The target is the UBN2 domain-containing protein of Dorcoceras hygrometricum.

Target sequence: MKPEETMGEFDEQFSSLVIEMTILGEEYNNRELALKVMRALPKKWDFKTMVMRESKDLNKLELHDLFANMKAYEFELETRAESEPSTSQPTKALAATMPEQSPQSSKSA

Starting minibinder sequence: SMIVEVMADMLPDLRRKRRRLIRRLRRLRRRRGHRSSSDADEAVLVREIIVVTRNMRIARRKLYKYQN

This is the structural model for those sequences.
Amino acid sequence: MKPEETMGEFDEQFSSLVIEMTILGEEYNNRELALKVMRALPKKWDFKTMVMRESKDLNKLELHDLFANMKAYEFELETRAESEPSTSQPTKALAATMPEQSPQSSKSA
Amino acid sequence: SMIVEVMADMLPDLRRKRRRLIRRLRRLRRRRGHRSSSDADEAVLVREIIVVTRNMRIARRKLYKYQN
């Protein structure tokens, strides 16, 4: 099982590959590069790719800007997961100041 | 992996290019079958076919490298 591939890792690998293909005589315009990137993304990216294709001119979207956009979305997804139930245990400090022998059941509530 | 999917998408492009070059070479040979004055034109196409075939081999090798 491979660890989850990050957009940073993909950016580096894809950019290196584009350079290699250019040396081999295969040139790709901005639209072609964007589509190759989007087609390679896992299904969890389908919403983001649809939004980018509808809101952006792929012919003018440079590879750097494409990856910057995707990295921002990746960060947003991570931040959303971290901000989930930030208040799950806010009263732990208050419970500690009220030391009863069986507060565990009320703490679970 | 994402890079593997990109490589898989690029190989058909190279395959199509190679096929077009081979068809062009075959047409050239049919027109020039009675003459040898076109050796330079044929040599260019043969060289291009060799280059694109090498590029396909390189692309396949990179695909295996990224998979491993």

All structures and outcomes below are computed predictions, and none has been confirmed by experiment.

## Design 1: M10F/S36N

If M10F/S36N is introduced into the binder, predicted binding stays about the same. In the first helix, Met10 lies against the target's Leu17, Met21, Tyr28 and Lys36. Phenylalanine trades Met21 for Phe14 and keeps the rest, suggesting room for either hydrophobic side chain. Position 36, in the second helix, makes no lasting contact before or after. The starting sequence remains the template, the best design so far, on which each new one is built.

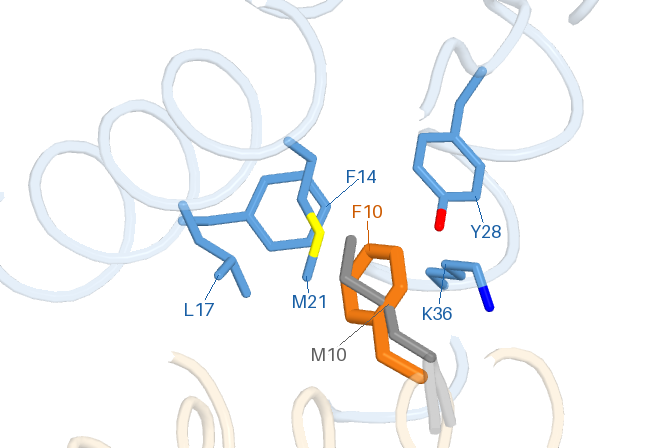
M10F near target Phe14, Leu17, Met21, Tyr28 and Lys36, with the old side chain in gray, the new in orange and target residues in blue. These views use one predicted model apiece and draw its polar contacts as dashes; the text counts only contacts that most of the models share.

## Design 2: D13Y/L14V

With D13Y/L14V, modelled binding falls relative to the template. In the first helix, Asp13 hydrogen-bonds to target Tyr28 and pairs with target Lys36, while Leu14 rests on target Met21 and Glu26. Tyrosine removes the charge and valine shortens the hydrophobic reach. Either could be responsible, but the variant cannot be placed reliably on the target, so its contacts are unknown.

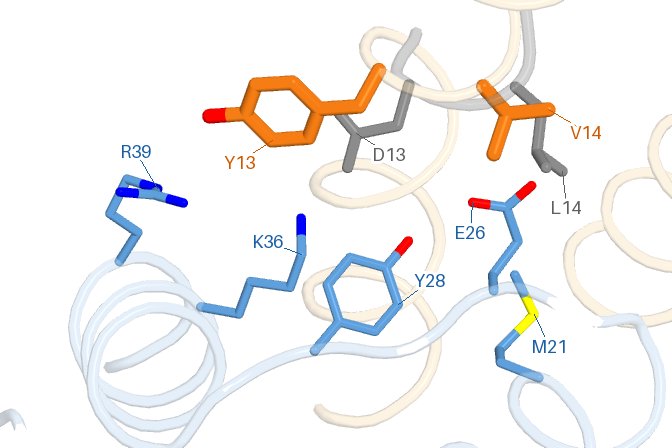
D13Y/L14V laid onto the earlier pose, near target Met21, Glu26, Tyr28 and Lys36.

## Design 3: S1Q/M2I

The S1Q/M2I replacements reduce predicted affinity. The binder's terminal Ser1 only grazes the target, whereas Met2 nestles among the target's Glu5, Met7, Phe10, Ala40, Leu41 and Pro42. Branched isoleucine may fit this pocket less well than flexible methionine, although the variant's position is too uncertain to show this, and the two replacements are not separated.

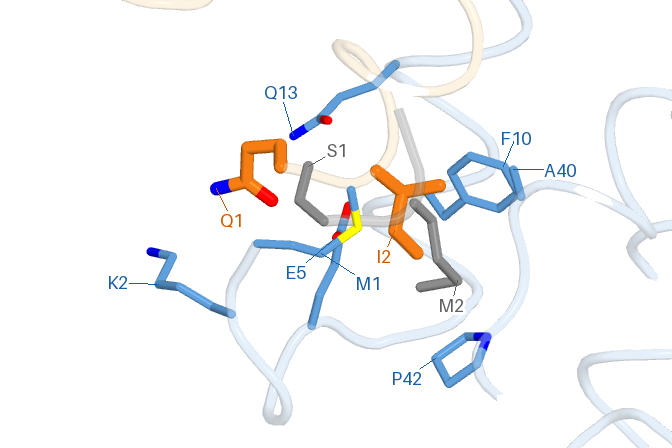
S1Q/M2I with target Glu5, Phe10, Ala40 and Pro42.

## Design 4: E5V

Computed binding places E5V level with the template, which is retained. The binder's Glu5, in the first helix, touches target Ala40, and valine does the same. The acidic group has no steady partner on the target, which probably explains why it can be spared.

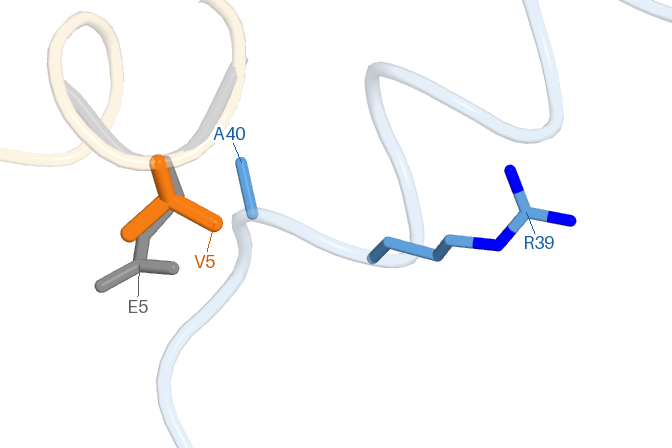
E5V beside target Arg39 and Ala40.

## Design 5: V6A

Set against the template, V6A proves far superior in predicted binding. Val6, in the first helix, contacts the target's Phe10, Phe14 and Leu17, and alanine keeps only the two aromatic rings. Binder Met10 now reaches target Phe14, while binder Ile3 loses that contact and Tyr66 leaves target Gln13.

These shifts alone do not explain so large a gain. Plausibly, the smaller side chain lets the helix settle more comfortably against the target, and alanine also favors helical structure more than valine does. V6A is carried forward.

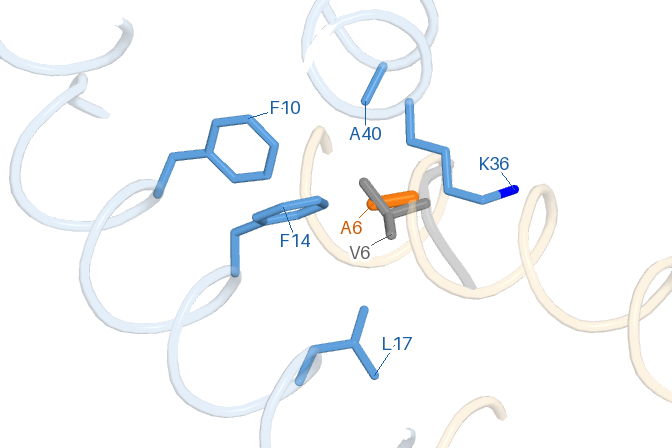
V6A among target Phe10, Phe14 and Leu17.

## Design 6: K17E/I58V

The K17E/I58V variant is expected to bind much less well. In the template, Lys17 of the first helix lies at the fringe of target Gly25 and Glu26, and glutamate here puts two negative charges close together. In the second helix, shortening Ile58 to valine forfeits the contact with target Leu24. Repulsion and lost packing may both contribute.

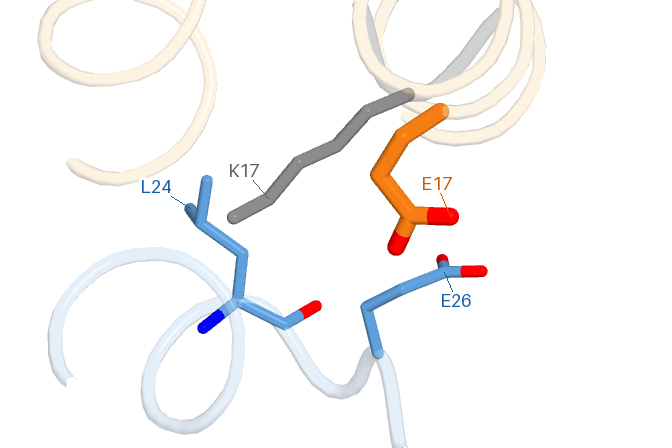
K17E near target Leu24 and Glu26, with the old binder laid onto the new pose.

## Design 7: A59L

Introducing A59L improves predicted binding. Ala59, in the second helix, scarcely reaches target Leu24, whereas leucine extends to target Met21, probably covering hydrophobic surface that alanine leaves open. Nearby, binder Asn55 gains a hydrogen bond to target Glu26. A59L joins V6A in the template.

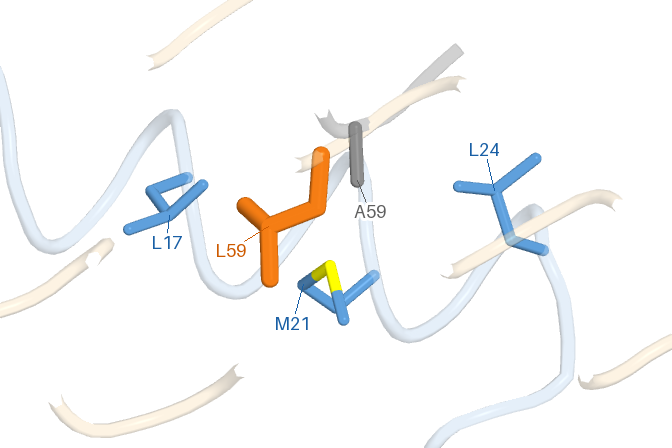
A59L with target Leu17, Met21 and Leu24.

## Design 8: I3F/L11I

With I3F/L11I, modelled binding rises. Like isoleucine before it, Phe3 in the first helix lies on the target's Phe10, Gln13, Phe14 and Leu17, and its backbone now also hydrogen-bonds to target Glu5. An aromatic ring should suit this largely nonpolar patch. Position 11 stays clear of the target with either side chain, making Phe3 the likelier cause, though it is not tested alone. Both replacements enter the template.

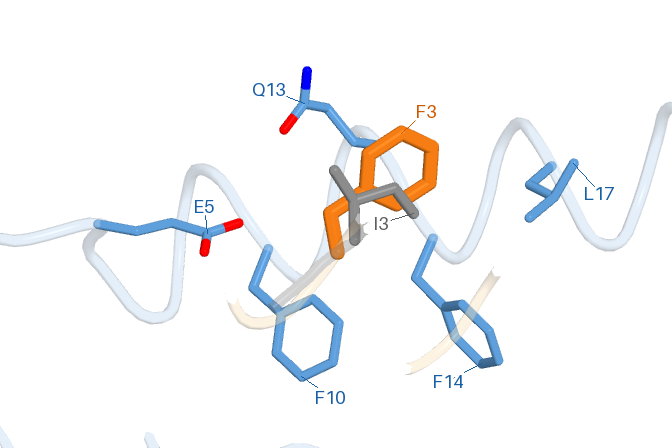
I3F against target Glu5, Phe10, Gln13, Phe14 and Leu17.

## Design 9: L14Q/K17E

The L14Q/K17E pair lowers predicted affinity. Binder Gln14 gains a hydrogen bond to target Glu26 but gives up leucine's packing on Met21. Binder Lys17 forms a salt bridge with Glu26 in the current template, and glutamate abolishes it. The new hydrogen bond apparently cannot repay these losses, which extend to the contacts between binder Asp13 and target Tyr28.

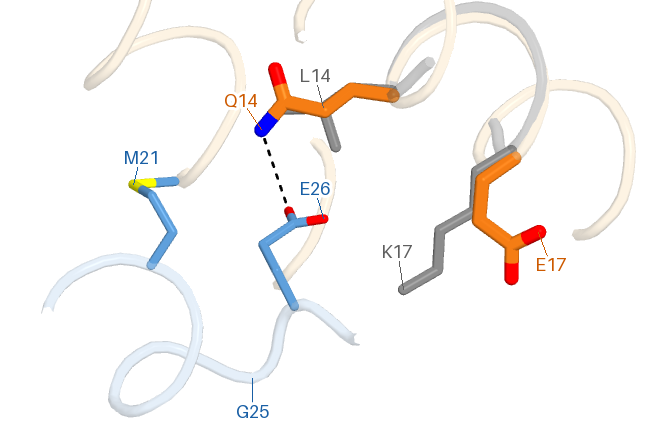
L14Q/K17E near target Met21, Gly25 and Glu26.

## Design 10: F3E

Computed binding puts F3E far below the template. Of the four target residues under the binder's ring, glutamate retains only Gln13, losing Phe10, Phe14 and Leu17. The backbone hydrogen bond to target Glu5 gives way to a close approach of like charges, and binder Leu14, Lys17 and Asn55 all lose interactions with target Glu26. An acid on this hydrophobic patch seems to unsettle the wider interface.

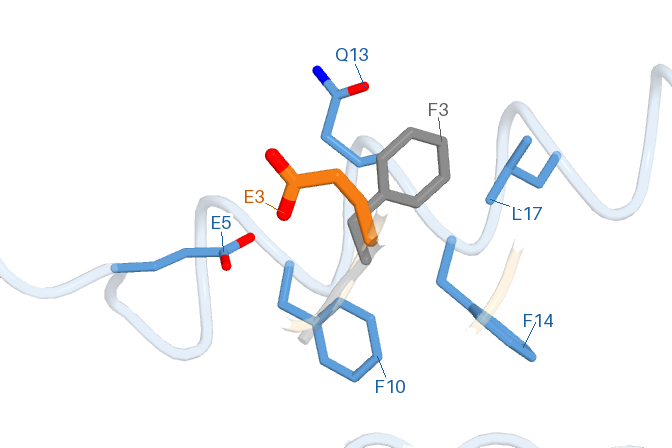
F3E with target Glu5, Phe10, Gln13, Phe14 and Leu17.

## Design 11: K17N

Compared with the template, K17N is inferior in predicted binding. Short, neutral asparagine only brushes target Glu26, where lysine forms a salt bridge. Binder Met10 also loses target Met21, and binder Asp13 loses target Tyr28. This single replacement suggests that lysine's charge and reach are useful in themselves, consistent with both designs containing K17E.

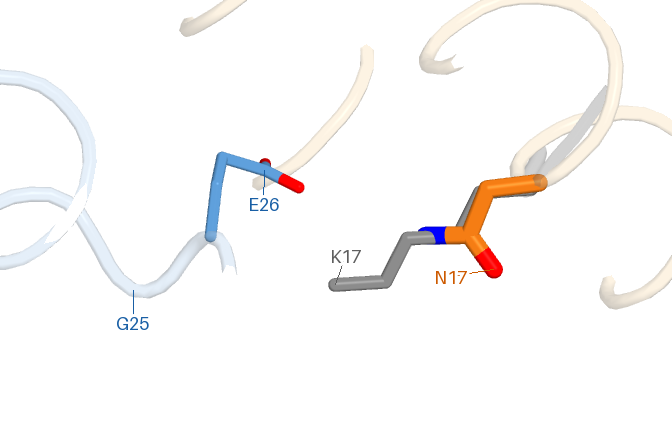
K17N beside target Gly25 and Glu26.

## Design 12: L14R

The L14R variant is expected to bind far more weakly. Arginine forms salt bridges with target Glu26 and Glu32 but abandons leucine's contact with Met21. Binder Met10 loses target Phe14 and Met21, while binder Asp13 loses its hydrogen bond to target Tyr28 and lies near the like-charged Glu32. As with glutamine, new polar interactions at position 14 appear to be a poor exchange for hydrophobic packing.

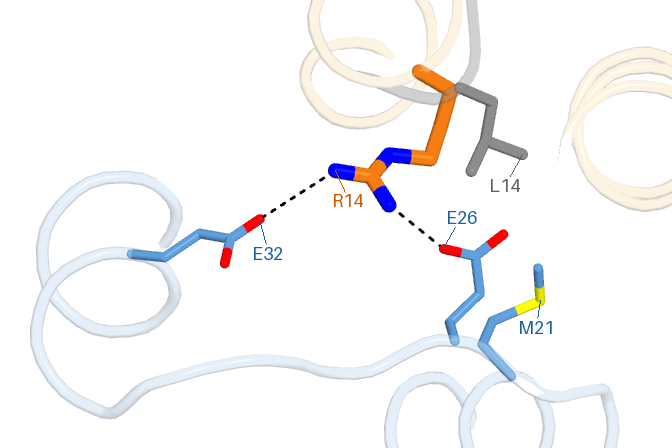
L14R with target Met21, Glu26 and Glu32.

## Design 13: E5A

If E5A is introduced, predicted binding is essentially unchanged, and the template stands. Alanine touches target Ala40 just as glutamate and valine do. This binder position therefore seems to need neither charge nor bulk.

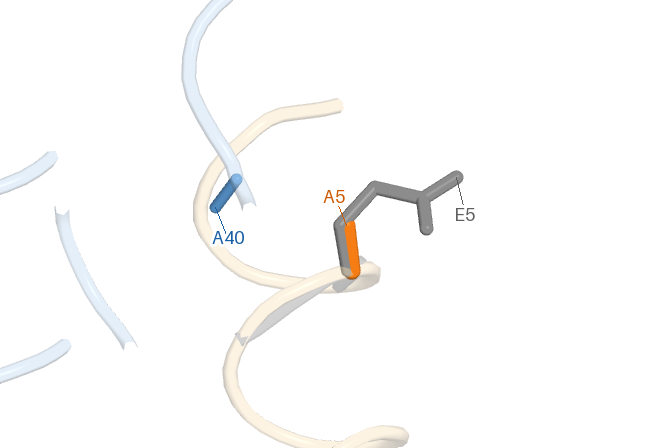
E5A beside target Ala40.

## Design 14: M2A/R54A

With M2A/R54A, modelled binding drops sharply. Binder Ala2 keeps the backbone hydrogen bond to target Glu5 and still touches Phe10 and Ala40, but no longer reaches Met7, Leu41 or Pro42. Arg54, in the second helix, has only a glancing contact with target Leu24 to lose. The partly emptied pocket is thus the more probable cause, although neither replacement is examined alone.

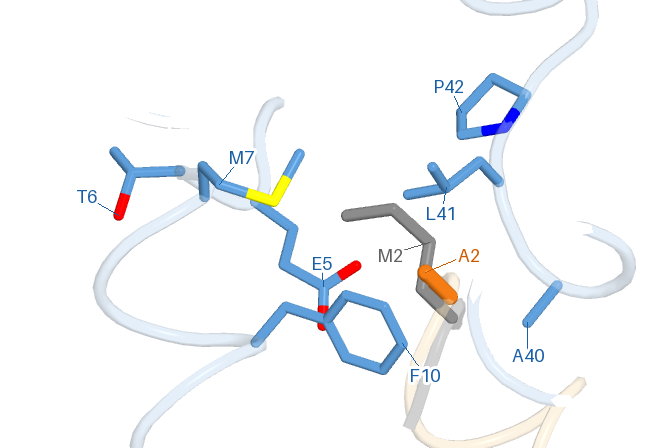
M2A among target Glu5, Met7, Phe10, Ala40, Leu41 and Pro42.

## Design 15: F3P

The F3P replacement greatly reduces predicted affinity. Proline touches the same four target residues as phenylalanine, but it has no amide hydrogen, and the backbone hydrogen bond to target Glu5 disappears. The binder's neighboring Met2 also loses its own bond to Glu5 and its packing on target Glu5 and Met7. Since isoleucine is tolerated at position 3 without that bond, the disturbance of Met2 may account for much of the damage.

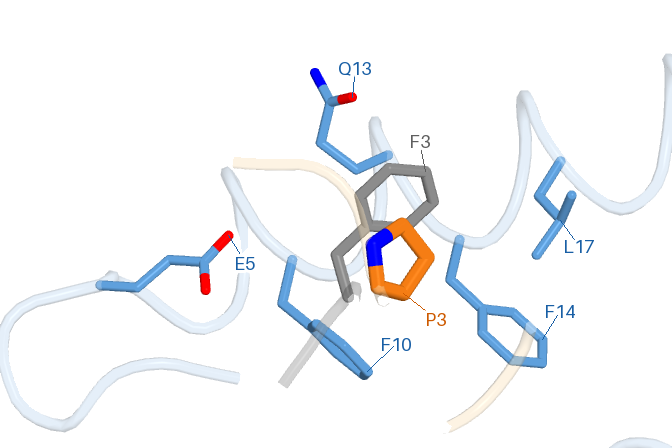
F3P against target Glu5, Phe10, Gln13, Phe14 and Leu17.

## Design 16: N55H/K62M

Computed binding places N55H/K62M below the template. In the second helix, His55 preserves asparagine's hydrogen bonds to target Glu26 and the backbone of Leu24. Met62 keeps lysine's contact with target Leu17 but cannot form its salt bridge with Glu20. That loss is a plausible cause, but binder Met10 and Asp13 also shed contacts, and histidine cannot be excluded.

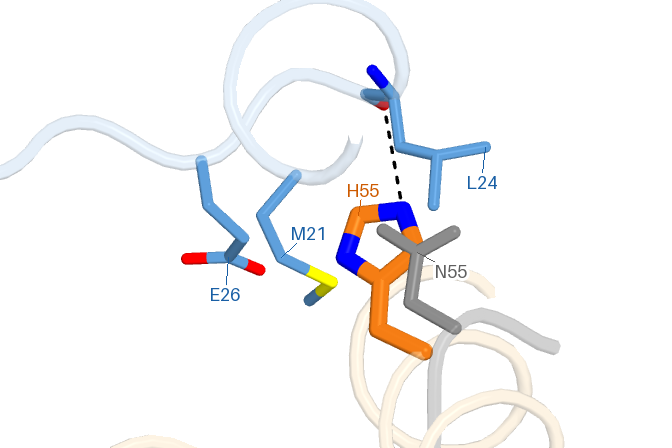
N55H near target Met21, Leu24 and Glu26.

## Design 17: N55L

Set against the template, N55L is markedly inferior in predicted binding. Leucine lies against the target's Met21, Leu24 and Glu26, but its side chain can make neither of asparagine's hydrogen bonds. Binder Met10 and Asp13 also lose interactions with target Tyr28. Where the target's helix ends in a loop, its exposed polar groups seem to need a hydrogen-bonding partner more than additional hydrophobic contact.

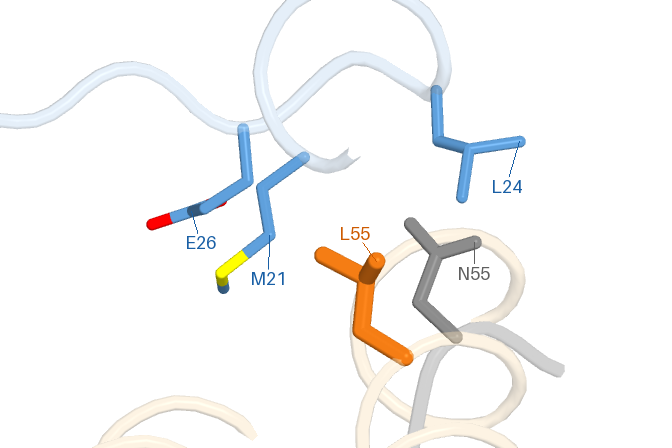
N55L with target Met21, Leu24 and Glu26.

## What the target favors

The best design overall is design 8, which carries I3F/V6A/L11I/A59L. It is predicted to bind far better than the starting sequence, and its interface is modelled with confidence.

Final sequence: SMFVEAMADMIPDLRRKRRRLIRRLRRLRRRRGHRSSSDADEAVLVREIIVVTRNMRILRRKLYKYQN

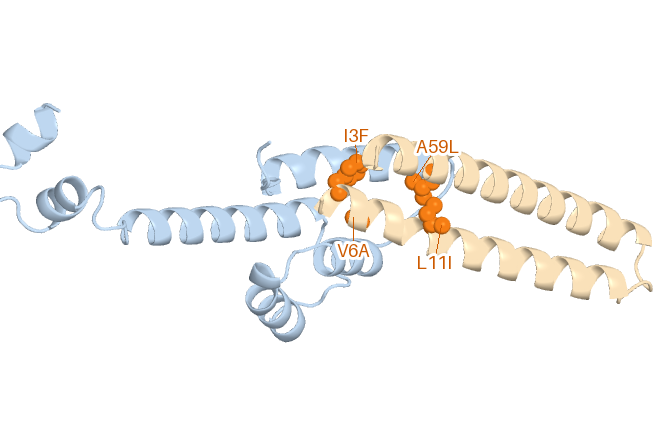
The final complex, with the target in pale blue, the binder in pale orange and side chains that differ from the start as orange spheres.

The predictions favor a hydrophobic binder face with side chains sized to each site. Met2 fills the pocket around target Met7, Leu41 and Pro42, Phe3 covers target Phe10, Phe14 and Leu17, and position 6 does better with small alanine than with valine. Position 10 accepts methionine or phenylalanine. Leu14 and Leu59 meet target Met21, while Ile58 rests on target Leu24.

Around this core, the predictions favor complementary polar groups: binder Lys17 opposite target Glu26, and a hydrogen-bond donor such as Asn55 facing Glu26 and the Leu24 backbone. Binder Asp13, paired with target Tyr28 and Lys36, and Lys62, paired with target Glu20, also appear worth keeping, though neither is changed alone. Binder position 5 is permissive.

The predictions disfavor acids near target Glu5 or Glu26, proline at binder position 3, polar side chains at 14, leucine at 55 and, less certainly, shorter or branched side chains at 2.